# Editing a minibinder against a Marinobacter protein

The target was the regulator of cell morphogenesis and NO signaling from Marinobacter.

Target sequence: MNNQQPPIEELDTDVLLELILRGYDAAHLAKLPELHRLARKIEAVHRGSPDVPKGITLAIKNLEHTLKYHIERENAHVLTKMVHDQPPRPETPIAQMNEEHSIIKGQLKKLREMTRNYCAPESACRSWRRFYRELKSLDFRLSEQIYLERDVLFPRFQF

Starting binder: MLIIFILLPDGSKITVYVNAKNYTDEERERAIKALEEALKRLPEDFVEAREILEEIIEKLKKGEPVDSFANKDVTGESESGKDYYPLNIVLIR

The two are predicted to dock like this:
Amino acid sequence: MNNQQPPIEELDTDVLLELILRGYDAAHLAKLPELHRLARKIEAVHRGSPDVPKGITLAIKNLEHTLKYHIERENAHVLTKMVHDQPPRPETPIAQMNEEHSIIKGQLKKLREMTRNYCAPESACRSWRRFYRELKSLDFRLSEQIYLERDVLFPRFQF
Amino acid sequence: MLIIFILLPDGSKITVYVNAKNYTDEERERAIKALEEALKRLPEDFVEAREILEEIIEKLKKGEPVDSFANKDVTGESESGKDYYPLNIVLIR
Repeated sequence: MNNQQPPIEELDTDVLLELILRGYDAAHLAKLPELHRLARKIEAVHRGSPDVPKGITLAIKNLEHTLKYHIERENAHVLTKMVHDQPPRPETPIAQMNEEHSIIKGQLKKLREMTRNYCAPESACRSWRRFYRELKSLDFRLSEQIYLERDVLFPRFQF
Repeated sequence: MLIIFILLPDGSKITVYVNAKNYTDEERERAIKALEEALKRLPEDFVEAREILEEIIEKLKKGEPVDSFANKDVTGESESGKDYYPLNIVLIR
């Protein structure tokens, strides 16, 4: 019927954890400092343009801070417990992770609004177009990671 | 394993799983068919992403490892010149 591979939802838990740690978390942390520098450049160079995404530098910095805290807690509280297969307490780290996911989703929504869904104006320079391209890629990867954590990984663990 | 993520202009997503090396003939054939299906859905003007997928298919047909494609990230613009189409390839062990 179709030639599609098994859905990502069927990956073993240890493979999902490796994907989150190595495929997503490390990549986000590596890309954010350069995105911050590009954001500063675009706001400074194009200050007079009505299309400049005013406030984007602060939004990127806020996203970076949120992700660093999320990744730290994810490693310390969630992945460690899943490896040891111990039952979590009722106020579990998973509930905290889901709340942090909502914050990140809100930050991404703001980025999409500020950039008109990553649509650079016709007059945008190459650096501006590259910045939006890289930011759209980050949005996609974070959205995929949040889906995997919330809808695939976390449900495998009872509360 | 390589996991290949593609976001299409209509917002739909394609995910393809490819054993990067030491794969069976059955695993290889399944991956090739999935990649060929993805190529049918990619716009023709997404040239760089299409070239990478075609290179992966070619290596799989030869029985060669494909782990060299890890961490490739391709961005592009649609025919309108305003859309972003991520291709993201992740290697996990």

All structures and binding effects here were predicted by computer, not measured in a lab.

## 1. K33R

The starting binder served as the first template. Its K33, in helix 1, rested against target N3. If I had to sum up the predicted effect of K33R in a word, it'd be neutral.

Arginine kept that contact, probably because one long, positive side chain served as well as another. The template stayed unchanged.

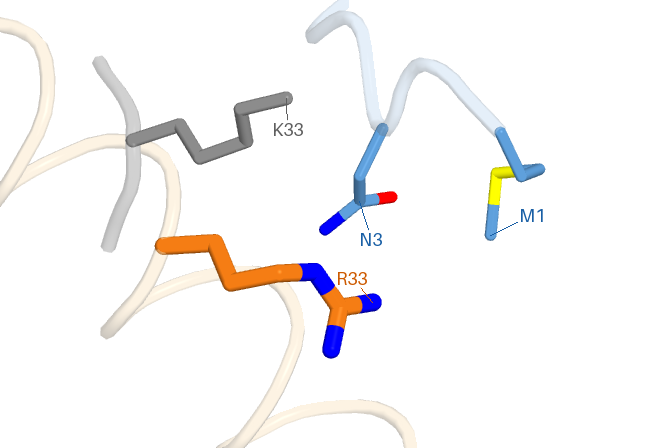
K33R near target M1 and N3, with the old side chain gray, the new one orange and target residues blue. Dashes in these pictures mark polar contacts in a single prediction; the text follows the consensus of the predictions, so the two can differ.

## 2. F5Q, L7M and T75V

On strand 1, binder F5 touched target I8 and binder L7 touched target F140. On strand 3, T75 hydrogen-bonded to target R133. This variant was predicted to bind more avidly than the template.

Binder Q5 still met target I8, M7 had no stable partner, and V75 lay against target K136. Binder E48 and D83 gained salt bridges to target R133 and K136, respectively. Those may have helped, but no single edit could be credited. All three were carried forward as the new template.

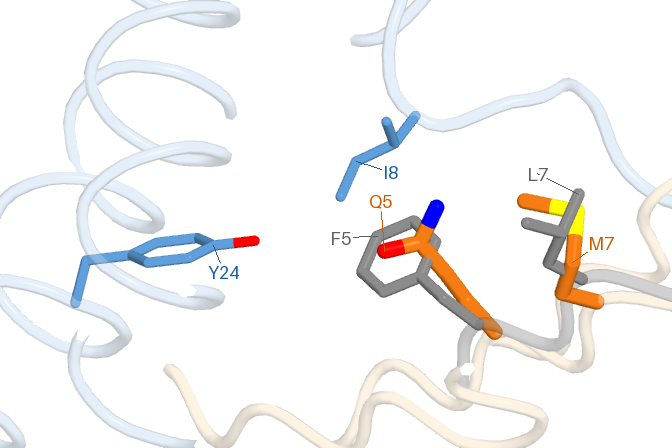
F5Q and L7M near target I8 and Y24, with the old binder overlaid on the new pose.

## 3. K72Y, V74W and N88E

On binder strand 3, K72 grazed target R141 and V74 had no regular contact. On strand 4, N88 hydrogen-bonded to target Y24 and R141 and touched target F140. Applied together, these edits were predicted to be very detrimental to binding.

No reliable complex emerged. The added aromatic bulk may have crowded the interface, though I couldn't separate that from the new charge.

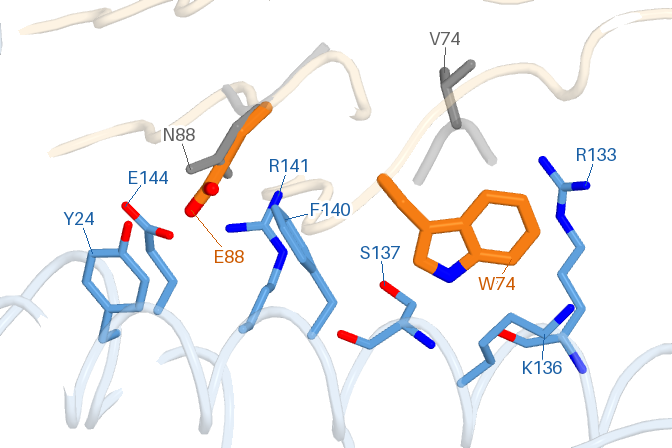
N88E and V74W overlaid on the template's pose, near target Y24, S137, F140 and R141.

## 4. Y17H, E48D and D73P

Binder Y17, on strand 2, nestled against target Q5, P6 and L11, with hydrogen bonds to that loop. Binder E48, in helix 2, paired with target R133, while D73, on strand 3, bonded to target S137 and R141. My short summary of the prediction would be: much worse.

The candidate couldn't be placed with confidence. Histidine offers less surface than tyrosine, and proline both removes the charge and disrupts strand hydrogen bonding, so either could have contributed.

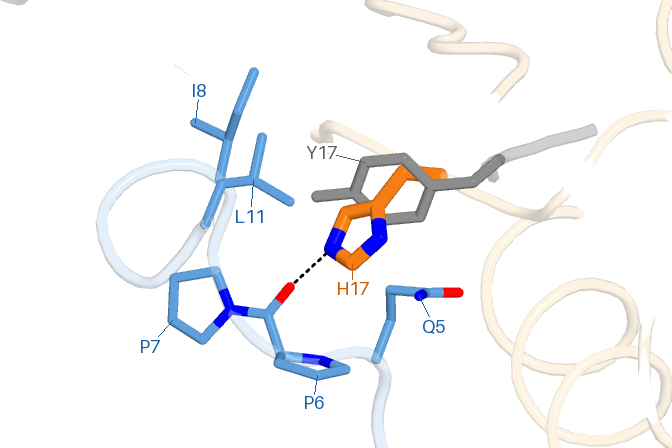
Y17H beside target Q5, P6, P7, I8 and L11.

## 5. Q5F, R30W and Y85W

Binder Q5 contacted target I8, R30 in helix 1 brushed target Q5, and Y85 on strand 4 leaned on target F140. The variant was expected to bind less avidly than the template.

The restored F5 met target I8, W30 reached target N2, and W85 had no lasting contact. Binder I3 gained target L19, but salt bridges to target E9, R133 and K136 disappeared. Their combined loss may have mattered.

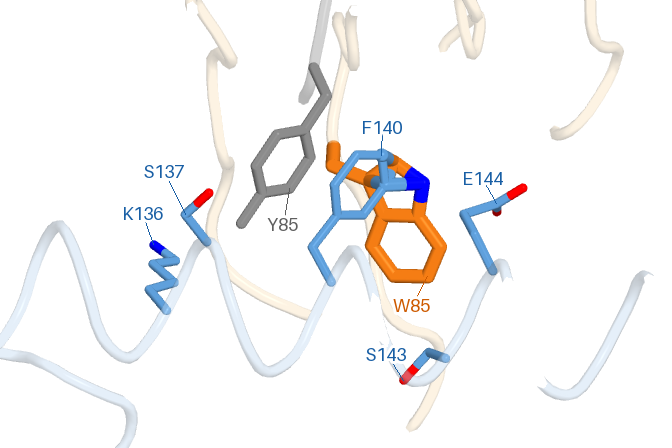
Y85W with target K136, S137, F140, S143 and E144.

## 6. I3M, V16T and N71D

On binder strand 1, I3 skimmed target I8, L11 and L19. V16, on strand 2, just reached target Q5, and N71, on strand 3, hydrogen-bonded to target R141. In this binder, the combination was predicted to harm binding severely.

The binding mode became uncertain. The old contacts didn't explain why, especially since aspartate usually suits a neighboring arginine.

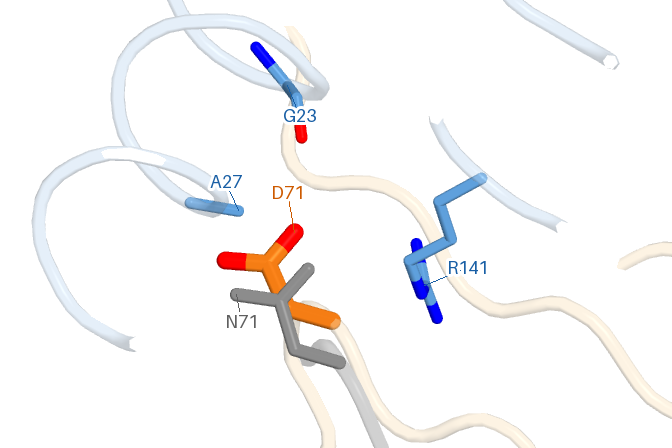
N71D overlaid on the template's pose, near target G23, A27 and R141.

## 7. Q5I, L91I and I92S

Binder Q5 touched target I8. At the end of strand 4, L91 grazed target R22 and G23, and I92 sat against target E18 and L19. In a word, the predicted result was worse.

All three new side chains made only glancing contacts. Packing appeared elsewhere, but binder K13 lost its salt bridge to target E9, and N88 its hydrogen bond to target R141. I suspected serine was too small and polar to replace I92, though this candidate didn't isolate it.

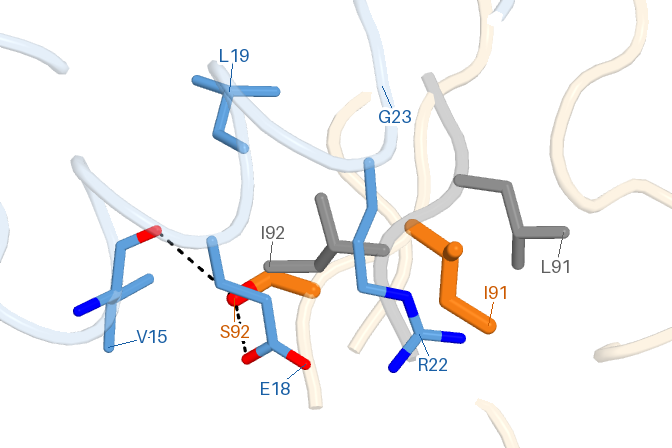
I92S and L91I beside target V15, E18, L19, R22 and G23.

## 8. E48D

Binder E48 formed a salt bridge with target R133. The E48D variant was predicted to bind about as well as the template.

The shorter acid lost the bridge, and other contacts reshuffled, with binder Q5 trading target I8 for a hydrogen bond to target Y24. The bridge looked dispensable, which pointed toward Y17H or D73P as the trouble in candidate 4. The edit wasn't kept.

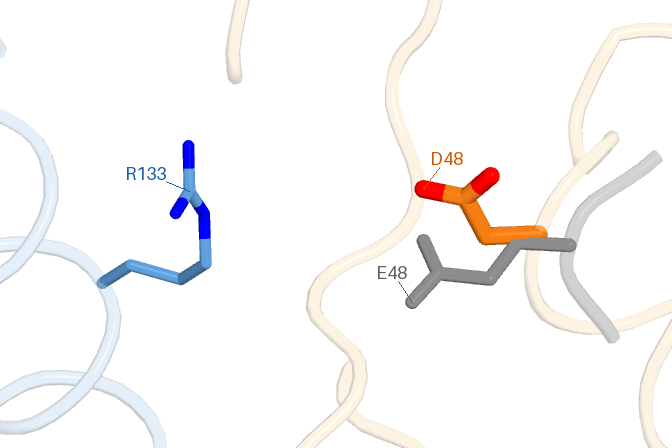
E48D and target R133.

## 9. D73E, Y85F and I92A

Binder D73 bonded to target S137 and R141, Y85 touched target F140, and I92 covered target E18 and L19. Applied to the template, these edits were predicted to be highly detrimental.

There was no trustworthy pose to inspect. Alanine would give up most of isoleucine's nonpolar surface, although the longer acid or missing hydroxyl could also have hurt.

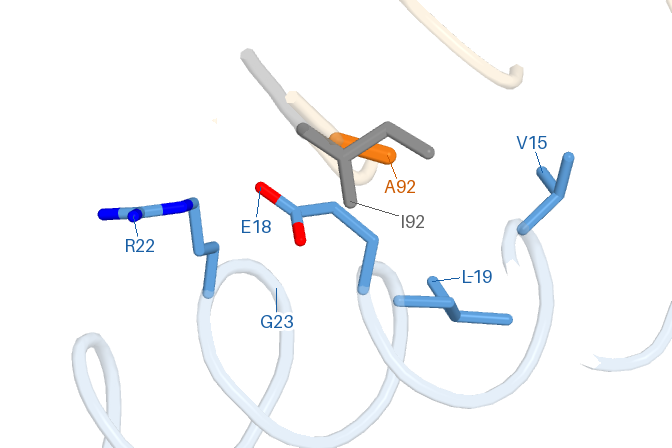
I92A overlaid on the template's pose, near target V15, E18, L19 and R22.

## 10. D83K

D83, in a binder loop, lay against target K136 and formed a salt bridge with it. Summing up this prediction took two words: far worse.

The binder no longer docked convincingly. Reversing the charge probably turned attraction to target K136 into repulsion, on a face that also carried target R133 and R141.

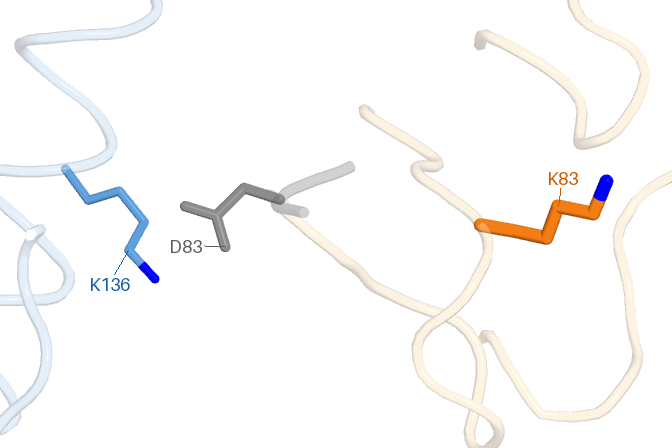
D83K overlaid on the template's pose, beside target K136.

## 11. Q5L, T15S and I92R

Binder Q5 met target I8, T15 on strand 2 brushed target residues 5 to 8, and I92 rested on target E18 and L19. This variant was expected to bind far less avidly than the template.

No dependable arrangement was found. Arginine could in principle pair with target E18, but my guess was that it suited the greasy patch around target L19 poorly. The other edits remained possible contributors.

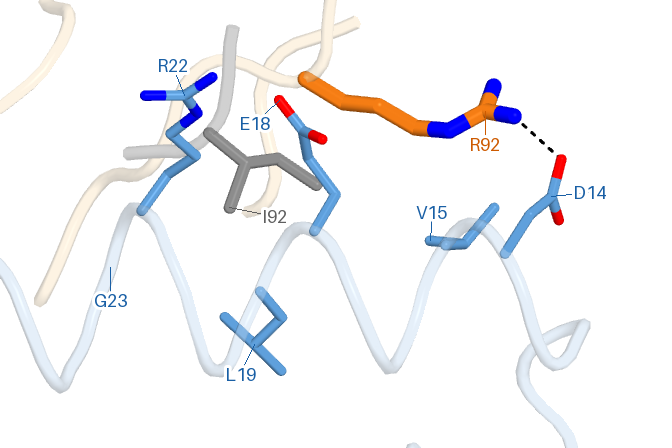
I92R near target D14, V15, E18, L19 and R22.

## 12. I92S

Here binder I92, the partner of target E18 and L19, changed alone. I92S was predicted to be strongly detrimental to binding.

The complex couldn't be modelled reliably, supporting the idea that this position needed hydrophobic bulk. Candidate 7 had suffered less with the same edit, for reasons the contacts didn't settle.

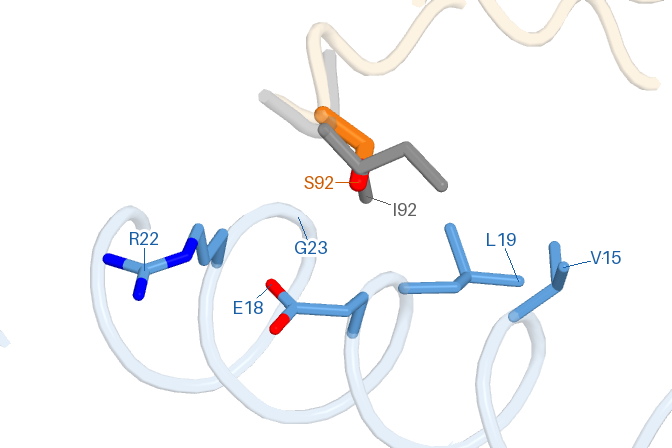
I92S with target V15, E18, L19, R22 and G23.

## 13. K33Y, D83E and Y85W

Binder K33 touched target N3, D83 paired with target K136, and Y85 contacted target F140. My one word for the computed effect would be neutral.

Y33 made no consistent contact, E83 preserved the salt bridge, and W85 lay against target S137 and F140. Bridges to target E9 and R133 vanished. Either acid seemed acceptable at binder position 83, and Y85W alone now looked unlikely to explain candidate 5. The template was retained.

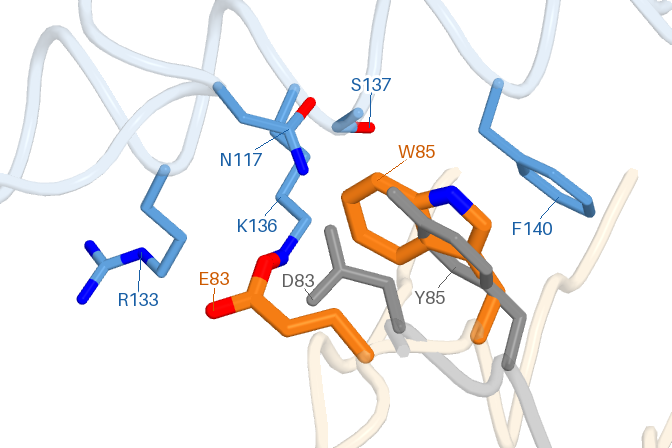
Y85W and D83E near target R133, K136, S137 and F140.

## 14. N88S

Binder N88 hydrogen-bonded to target Y24 and R141 and touched target F140. The N88S variant was predicted to bind roughly as avidly as the template.

Serine kept the bond to target R141, so a smaller polar group apparently sufficed. Binder Y85 let go of target F140, and D83 of target K136, suggesting that D83K had hurt through repulsion more than through a missing bridge. N88S wasn't carried forward.

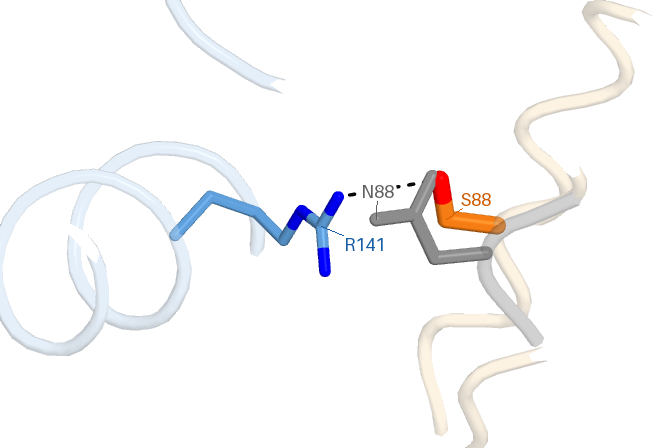
N88S beside target R141, with the old binder overlaid on the new pose.

## 15. P86Q

Binder P86, on strand 4, had no persistent target contact in the template. Applied to this binder, P86Q was predicted to be greatly beneficial for binding.

Glutamine hydrogen-bonded to target S137 and pressed against target S137 and R141. The pose shifted: binder I3 met target L19, binder Q5 left target I8 to bond with target Y24 and R141, and the bridges to target E9 and R133 were lost. Glutamine probably supplied polar reach that proline lacked, and restoring a backbone NH may have steadied the strand. This edit was kept.

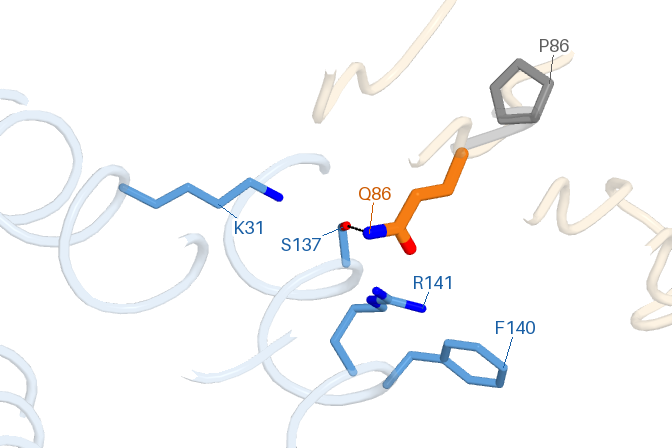
P86Q near target K31, S137, F140 and R141, with the old binder overlaid on the new pose.

## What this target wants from a binder

The best design was candidate 15, carrying F5Q, L7M, T75V and P86Q. It was predicted to bind far better than the start, with a confidently modelled interface.

Final binder: MLIIQIMLPDGSKITVYVNAKNYTDEERERAIKALEEALKRLPEDFVEAREILEEIIEKLKKGEPVDSFANKDVVGESESGKDYYQLNIVLIR

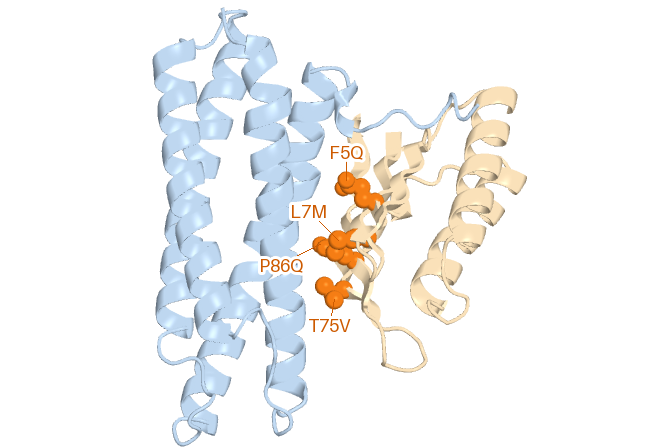
The final complex, with the target pale blue, the binder pale orange and side chains that differ from the start as orange spheres.

The predictions favored neutral hydrogen-bonding side chains facing target Y24, S137 and R141. Glutamine at binder position 86 had the clearest support, accompanied by glutamine at 5. Position 88 had accepted asparagine or serine before the pose shifted.

They also favored hydrophobic cover for the target helix from V15 to G23, supplied by binder I92 with I3 and V90. Around these patches, binder Y17 held the target's N-terminal loop and M7 met target F140. Binder K13, D73 and R93 paired with target E144, K31 and E18, respectively, though none was tested alone.

The predictions argued most directly against serine at binder position 92, lysine at 83 and proline at 86. Other replacements of I92, and edits to Y17 or D73, fared badly too, but were tried only in combinations. Binder K33 and E48 were more forgiving.